A binder for this site on alpha N-terminal protein methyltransferase 1 from Trichomonas vaginalis has to reconcile grease with charge. The surface is largely helical, with aliphatic side chains lying among acidic and basic ones, so covering a hydrocarbon patch risks stripping water from a charged neighbour.

The target sequence: MSESESESENESEFIDPDEAFKIHGSTWYEVSQKHWSQQDHNVSGMLGGYPEMNVIDILSSRELIKSLVKKGMGKTRAADIAGGIGRVSKNVLSQTFEYIDLVEYIPSFVESAKQELESIVKFRGIAIGAQDWIPDTKYDLIWCQWAIMYLMDDDCINFLIRCKSSLNEHGFIVVKDNIANKSKSLPKDRAQYRELDNQINRTYKHYLELFSKSGLKLIESIPQKKWEPELLPVYTFVLQ

The starting design, a 77-residue minibinder: EEDDFDSLDEQFRFLYSILELIYNRLRRRKPSRKNRIILYALEEIYREAEDVEEEGNREQVEQLIELAEALLDFVDD

Folding the sequences together gives this model.
């Protein structure tokens, strides 16, 4: 997490996300795309200097997928949204799914993922932003981890609607993301904004609003156990 | 392909040797939040290993070995 997310004694550092979206308008995605194009292909930075959290994240994600299979989820095809160099595809999704589509804006990240995954699963890399991705097939699971935080609200809703319409019978959408605060009662104008890459850390209520507007049913809401307290809490939302 | 039962057993033995090494290093360290998190991750790897023993998949064992090796790096001196 960047120092722009540091705590302030003055709550004015929090922003209404609609104001941040207005400031940048049509350039919103260019900021995040430029930032990530300049970054090296590694996992350490995304975990705020706590790379041991990667192991905890992977294990809890594997357990969730096993539970969804028990609820009738198919095991044929998954999508990894904003999947980077394929950390989740390789370590979580490849355990269960025969086909993996990785959606990632940065082509060099897609190529890195391909090199790691093509010998393990039937892999397809799609170099496009999630806001522009239009599914051309059906999925048993669509996995959105640390992805939705980069989407403006209207694009997030439209993206989730497209995801819902592309689910197989008994399919699920999973959103796993930071929550601005542990309190579930905070309104959306308490979001934490990171200007460096136009990252919005939404409140729990804000996510519920987005899911409702997308016509999605919330099946489970799972806080990440044993997460580092210096990091924002992480929640996993299971949706249909 | 030829499944080598002894090879799968060897993979599990290697996995458990890494997990034991992690545990032995952790118990020699002072209590800390980082070490408690590593211990929790270690316990979760043990739990997943039990599941893999029941279903028997060499790729799953290899991926657990990779996770255990990554975790071991955090207890190096």
């Amino acid at each position: 997490m960047s120092e722009s997310e540091s705590e302030s004694e003055n709550e004015s550092e929090f922003i209404d996300p609609d104001e941040a979206f207005k400031i940048h308008g049509s350039t919103w995605y260019e900021v995040s795309q430029k930032h990530w194009s300049q970054q090296d292909h590694n996992v350490s930075g995304m975990l705020g200097g706590y790379p041991e959290m990667n192991v905890i994240d992977i294990l809890s994600s594997r357990e969730l997928i096993k539970s969804l299979v028990k609820k009738g989820m198919g095991k044929t095809r998954a999508a990894d949204i904003a999947g980077g160099i394929g950390r989740v595809s390789k370590n979580v999704l490849s355990q269960t799914f025969e086909y993996i589509d990785l959606v990632e804006y940065i082509p060099s990240f897609v190529e890195s993922a391909k090199q790691e995954l093509e010998s393990i699963v039937k892999f397809r890399g799609i170099a496009i932003g999630a806001q522009d991705w239009i599914p051309d097939t059906k999925y048993d699971l669509i996995w959105c981890q640390w992805a939705i935080m980069y989407l403006m609200d209207d694009d997030c809703i439209n993206f989730l609607i497209r995801c819902k319409s592309s689910l197989n019978e008994h399919g699920f959408i999973v959103v796993k993301d930071n929550i601005a605060n542990k309190s579930k009662s905070l309104p959306k104008d308490r979001a934490q904004y990171r200007e460096l890459d136009n990252q919005i850390n939404r409140t729990y209520k804000h996510y519920l609003e987005l899911f409702s507007k997308s016509g999605l049913k919330l099946i489970e809401s799972i806080p990440q156990k044993k997460w580092e307290p210096e990091l924002l809490p992480v929640y996993t939302f299971v949706l249909q | 392909e030829e499944d080598d039962f002894d090879s799968l057993d060897e993979q599990f033995r290697f996995l458990y040797s890494i997990l034991e090494l992690i545990y032995n290093r952790l118990r020699r360290r002072k209590p800390s939040r980082k070490n408690r998190i590593i211990l929790y991750a270690l316990e979760e790897i043990y739990r997943e290993a039990e599941d893999v023993e029941e279903e028997g998949n060499r790729e799953q064992v290899e991926q657990l070995i990779e996770l255990a090796e990554a975790l071991l790096d955090f207890v190096d001196d």

The structures here are model-generated, and every effect on binding is computed from them rather than measured. The starting design presents its second and third helices to the target. Each candidate carries substitutions in the binder and is compared with the incumbent, the best design so far.

Against the starting design, histidine in place of Glu59 likely wins on binding. The glutamate only grazes the target's Ile120, whereas the histidine rests against it, and binder Leu67 gains contact with target Val55. A largely uncharged ring plausibly suits a hydrocarbon neighbour better than a carboxylate does. This candidate becomes the incumbent.

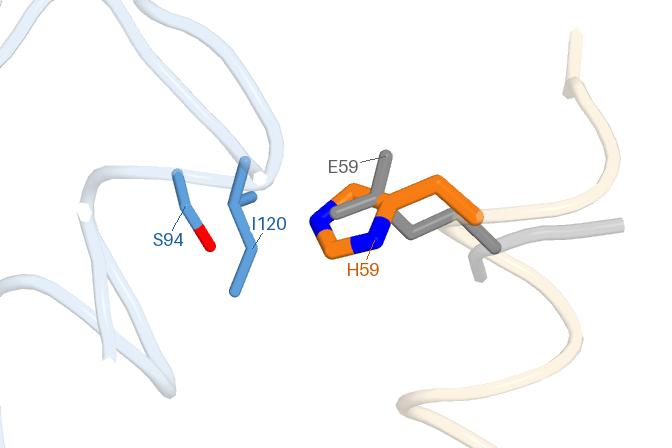
Histidine (orange) in place of Glu59 (gray), with the target's Ser94 and Ile120 (blue). Each close-up shows one of several predicted models, with close polar atoms joined by dashes; some don't hold up in repeat predictions, and the text doesn't count them.

With proline in place of Arg33 and methionine in place of Leu67, the next candidate is predicted to be a stronger binder. Position 33 gives up the target's Pro229, while the methionine keeps target Val55 and Ile58 but leaves Leu59. The second helix seems to resettle: binder Ile37, Ile38 and Ala41 now meet target Glu52, and binder Glu44 no longer lies near the like charge of target Glu63. The credit cannot be divided, and both substitutions are carried forward.

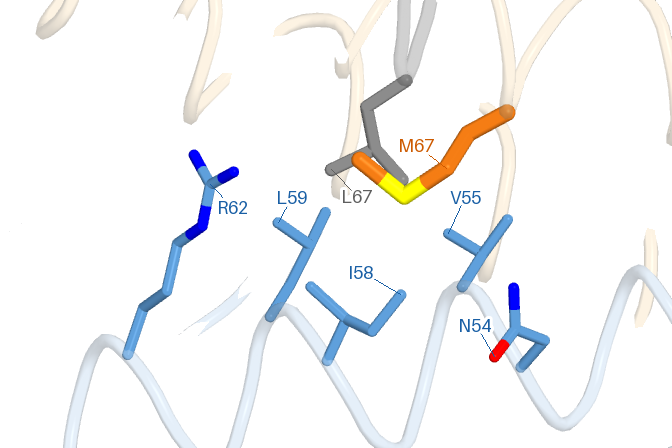
Methionine in place of Leu67, with the target's Val55, Ile58 and Leu59.

For aspartate in place of both Gln60 and Glu66, with glycine in place of Ala70, predicted binding is down. All three lie on the third helix. The shorter Asp66 loses the salt bridge to the target's Lys90, while positions 60 and 70 remain marginal contacts. The lost bridge is a likely cause, though glycine may also loosen the helix. The incumbent stays.

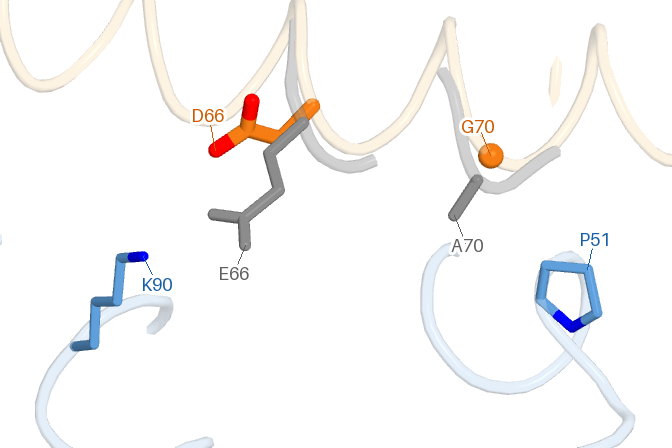
Aspartate in place of Glu66 and glycine in place of Ala70, with the target's Lys90 and Pro51.

Valine in place of Ile37, with tyrosine in place of both Gln63 and Phe74, is predicted to be highly unfavorable for binding. The valine holds the target's Met53 but loses Glu52. Tyr63 keeps a hydrogen bond to the backbone of target Lys90 and leans on Lys90 and Asn91, but forfeits the glutamine's bonds to Arg62 and Ser94. Tyr74 adds a hydrogen bond to target Glu52, which does not rescue the combination.

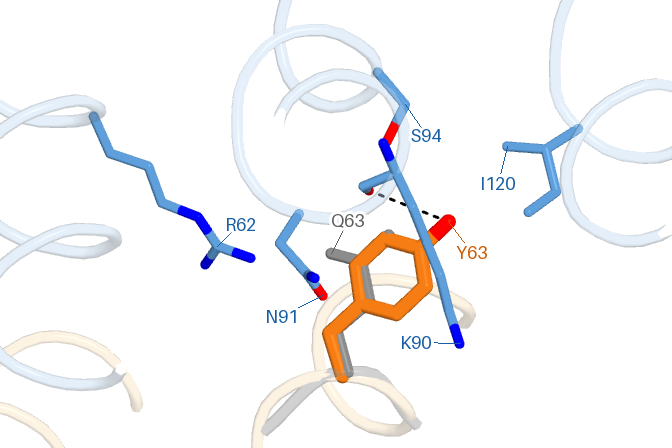
Tyrosine in place of Gln63, with the target's Arg62, Lys90, Asn91 and Ser94.

Against the incumbent, glutamine in place of Leu71 likely loses on binding. The leucine covers the target's Pro51 and Glu52; the amide instead bonds to the Glu52 backbone and touches Val55. Binder Glu43 and Glu44 gain salt bridges to target Lys226, but binder Tyr40 and Ala41 come away from target Ile56. The polar gains apparently fail to repay the lost nonpolar contact.

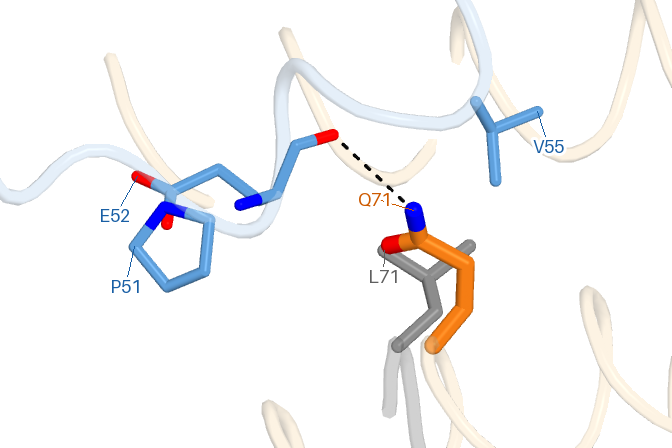
Glutamine in place of Leu71, with the target's Pro51, Glu52 and Val55.

A candidate with methionine in place of Tyr40, glutamate in place of Asp51 and tyrosine in place of Leu64 is expected to be a far weaker binder. In the incumbent, Tyr40 spans the target's Ile56 and Lys226, Asp51 pairs with target Lys66, and Leu64 brushes target Arg62. The candidate cannot be placed reliably on the target, so there are no new contacts to explain the loss.

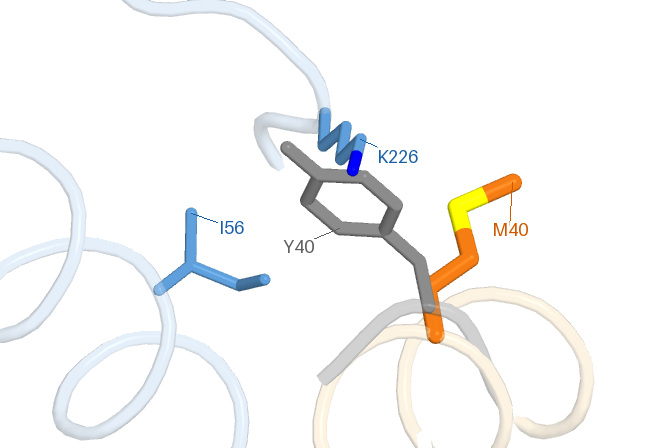
Methionine in place of Tyr40, with the target's Ile56 and Lys226.

For tyrosine in place of Gln63 alone, computed binding is down. The ring lies against the target's Lys90, and the hydrogen bonds to Arg62, Ser94 and the Lys90 backbone are gone. This loss is smaller than that of the earlier candidate containing Tyr63, suggesting that its companions there added to the damage.

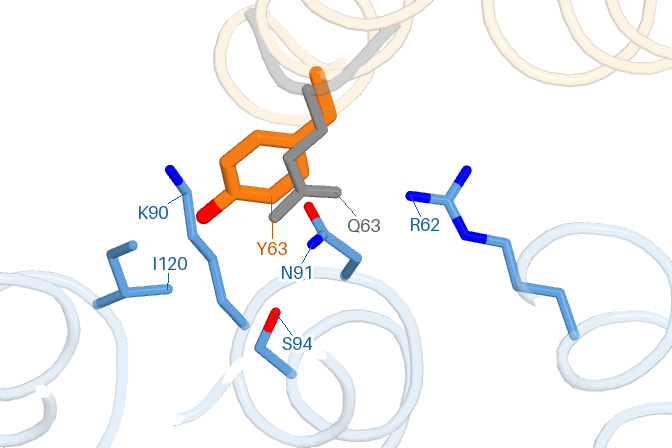
Tyrosine in place of Gln63, with the target's Arg62, Lys90 and Ser94.

Proline in place of Glu48, with tyrosine in place of Glu66, is predicted to be very unfavorable. In the incumbent, Glu48 lies over the target's Leu59, forms salt bridges with Arg62 and Lys66, and bonds to Gln95, while binder Glu66 pairs with target Lys90. No dependable complex emerges. Both charges are removed, and a proline within the second helix probably distorts it as well.

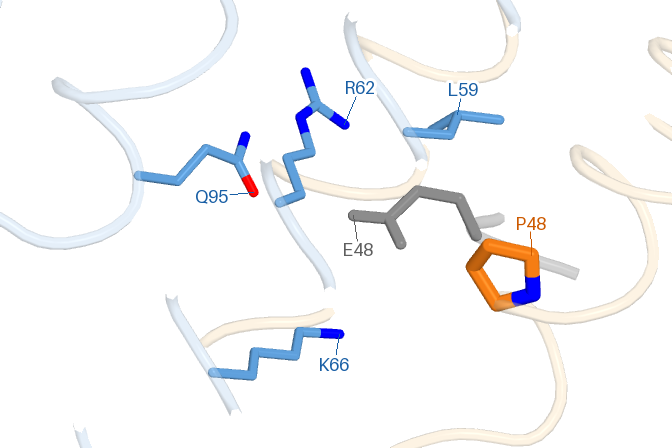
Proline in place of Glu48, with the target's Leu59, Arg62, Lys66 and Gln95.

Leucine in place of Gln63 likely wins against the incumbent. Like tyrosine, it trades the glutamine's hydrogen bonds for contact with the target's Lys90, so losing those bonds cannot alone explain the tyrosine result. A compact aliphatic group may fit beside the lysine's hydrocarbon stem better than a bulky ring. Binder Gln60 also gains a hydrogen bond to target Arg62. Leu63 is carried forward.

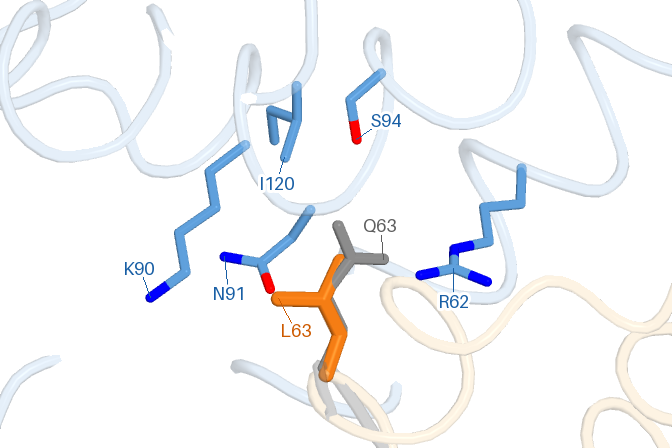
Leucine in place of Gln63, with the target's Arg62, Lys90 and Ser94.

With valine in place of Ile45, leucine in place of Glu48 and alanine in place of Glu66, the candidate is modelled as a much weaker binder. It shortens a side chain that meets the target's Val55 and removes acidic partners of target Arg62, Lys66 and Lys90. Its position on the target is uncertain. Since leucine is comfortable in helices, the missing charges are a reasonable suspect, though neither is isolated.

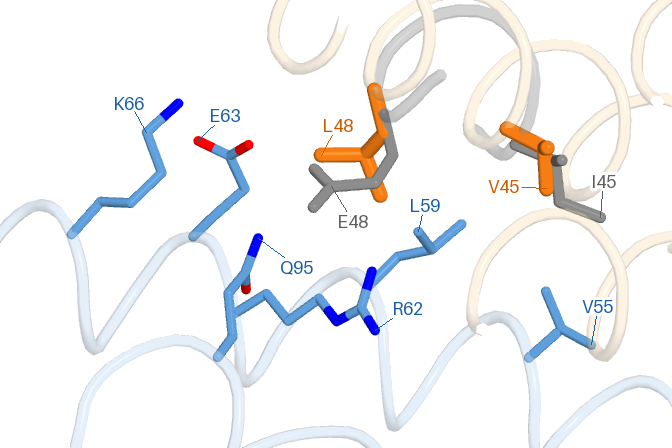
Leucine in place of Glu48 and valine in place of Ile45, with the target's Val55, Leu59, Arg62 and Lys66.

For threonine in place of Ser32 and alanine in place of Ile37, predicted binding is flat. Position 32, in a loop, makes no lasting contact either way. The isoleucine sits against the target's Glu52 and Met53, which alanine merely skims, and binder Ala41 and Phe74 lose contacts too. The contacts do not explain why this costs so little. The incumbent stays.

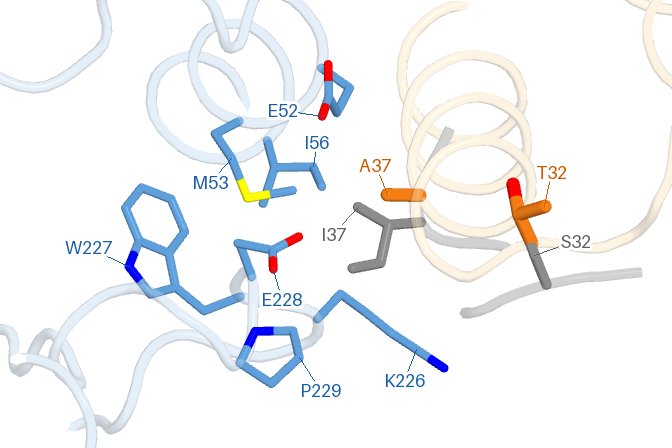
Alanine in place of Ile37 and threonine in place of Ser32, with the target's Glu52, Met53 and Ile56.

Arginine in place of both Lys34 and Leu71, with aspartate in place of Glu48, is computed to be strongly unfavorable. In the incumbent, Lys34 pairs with the target's Glu52 and Glu228, and Leu71 rests on Glu52. The candidate yields no trustworthy arrangement. Asp48 keeps its charge but may fall short of target Arg62 and Lys66, and Arg71 puts a charge where even glutamine fared poorly.

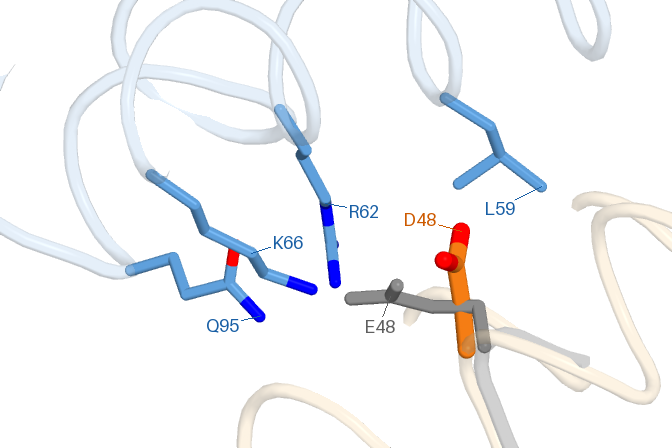
Aspartate in place of Glu48, overlaid on the incumbent's pose, with the target's Leu59, Arg62, Lys66 and Gln95.

Threonine in place of Ser32, on its own, likely ties on binding. Neither loop residue engages the target steadily. This suggests that the threonine was not masking a cost of Ala37 earlier. The incumbent is kept.

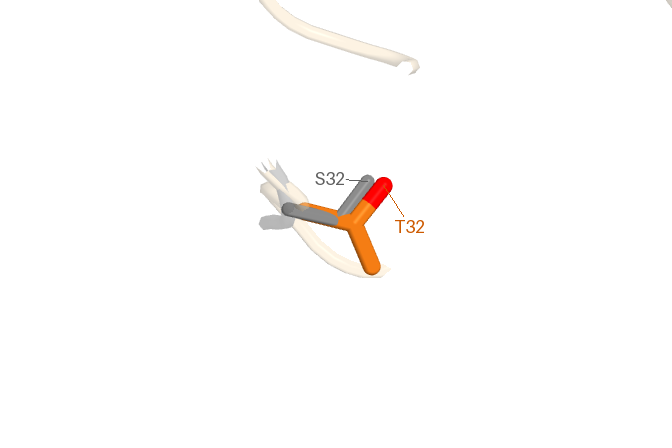
Threonine in place of Ser32, with no target residue near enough to draw.

With isoleucine in place of Phe74, the candidate is expected to be about as effective a binder as the incumbent. Both side chains cover the target's Pro51 and Glu52, so an aromatic ring seems unnecessary here. Binder His59 gains a hydrogen bond to target Ser94, and binder Glu48 nestles against target Arg62, without displacing the incumbent.

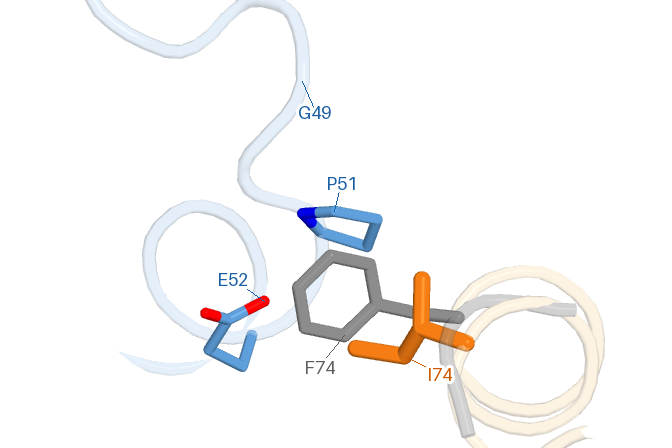
Isoleucine in place of Phe74, with the target's Gly49, Pro51 and Glu52.

For serine in place of Gln60, modelled binding is flat. The glutamine bonds to the target's Arg62 and Ser94 and lies against Gln95. Serine bonds only to Gln95, which binder Glu48 releases. These polar contacts appear exchangeable, perhaps because water competes for them, and Gln60 remains.

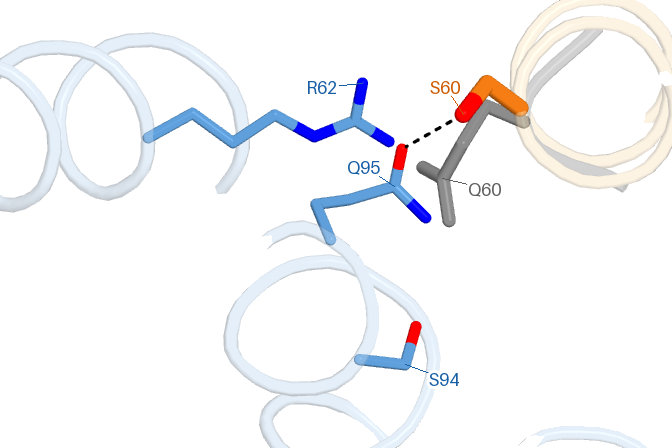
Serine in place of Gln60, with the target's Arg62, Ser94 and Gln95.

Glutamate in place of Arg36, methionine in place of Glu44 and isoleucine in place of Phe74 are together predicted to be favorable. Glu44 touches the target's Leu59, whereas methionine stretches across Ile56, Leu59 and Ser60, laying a flexible nonpolar chain over a largely aliphatic patch. Glu36 comes just within reach of target Lys226, which Arg36 did not engage. Ile74 keeps its contacts and was neutral alone, so the gain probably comes from Met44, Glu36 or both. All three are carried forward.

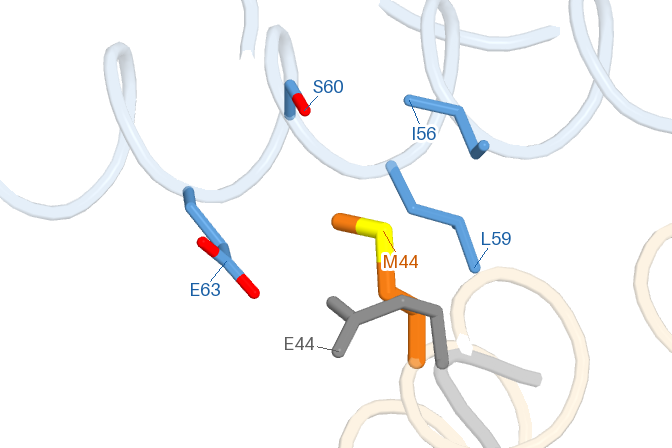
Methionine in place of Glu44, with the target's Ile56, Leu59, Ser60 and Glu63.

Against this incumbent, alanine in place of both Arg28 and Asp73 likely ties on binding. These positions, on the first and third helices, have no persistent contact with the target before or after, which fits the result. Neither substitution is adopted.

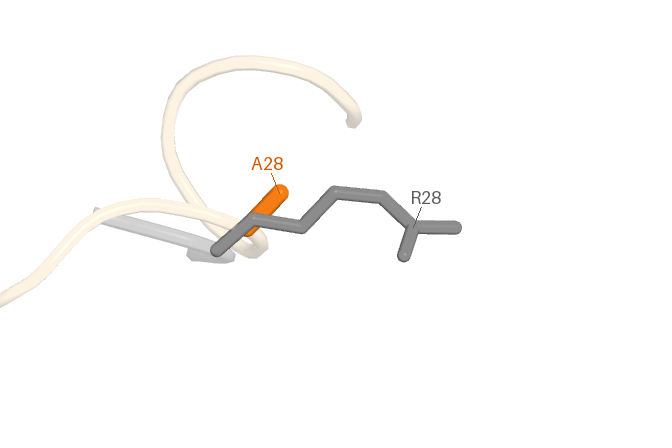
Alanine in place of Arg28, with no target residue near enough to draw.

With asparagine in place of Tyr40 and leucine in place of Gln60, the candidate is predicted to be a weaker binder. Asparagine still meets the target's Lys226 but leaves Ile56. Leucine touches target Arg62 and Gln95 without the glutamine's hydrogen bond. Some contacts form elsewhere, but binder Ile45 loses target Leu59 and binder His59 loses target Ile120. Reduced hydrophobic coverage is a plausible cause, and the incumbent stands.

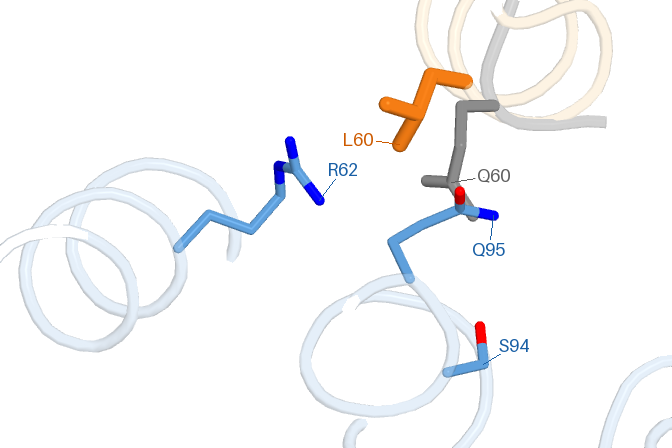
Leucine in place of Gln60, with the target's Arg62, Ser94 and Gln95.

The best design overall therefore carries Pro33, Glu36, Met44, His59, Leu63, Met67 and Ile74. Its interface is modelled with confidence, and its predicted binding is far better than that of the starting design.

The final sequence: EEDDFDSLDEQFRFLYSILELIYNRLRRRKPSPKNEIILYALEMIYREAEDVEEEGNRHQVELLIEMAEALLDIVDD

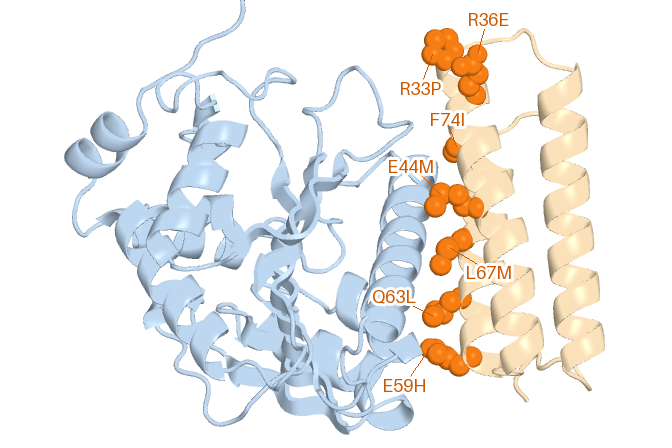
The whole final complex, with the target pale blue, the binder pale orange and the substituted side chains as orange spheres.

The predictions favor nonpolar coverage of the target's Val55, Ile56, Ile58 and Leu59, supplied by binder Tyr40, Ala41, Met44, Ile45 and Met67. Beside target Pro51 and Glu52, they favor leucine at binder position 71 and either isoleucine or phenylalanine at 74. Histidine at 59 suits target Ile120, and leucine at 63 suits target Lys90.

Around this core, they favor keeping binder Glu48 and Asp51 opposite target Arg62 and Lys66, and binder Glu66 opposite target Lys90. Every candidate altering these acids loses predicted binding, although always in company with other substitutions. Binder positions 28, 32 and 73 appear tolerant, as do alanine at 37 and serine at 60. The predictions argue against tyrosine at 63, a polar residue at 71 and, less directly, replacing Tyr40 or shortening the glutamates. An added hydrogen bond or salt bridge is unlikely to help if it costs hydrophobic contact.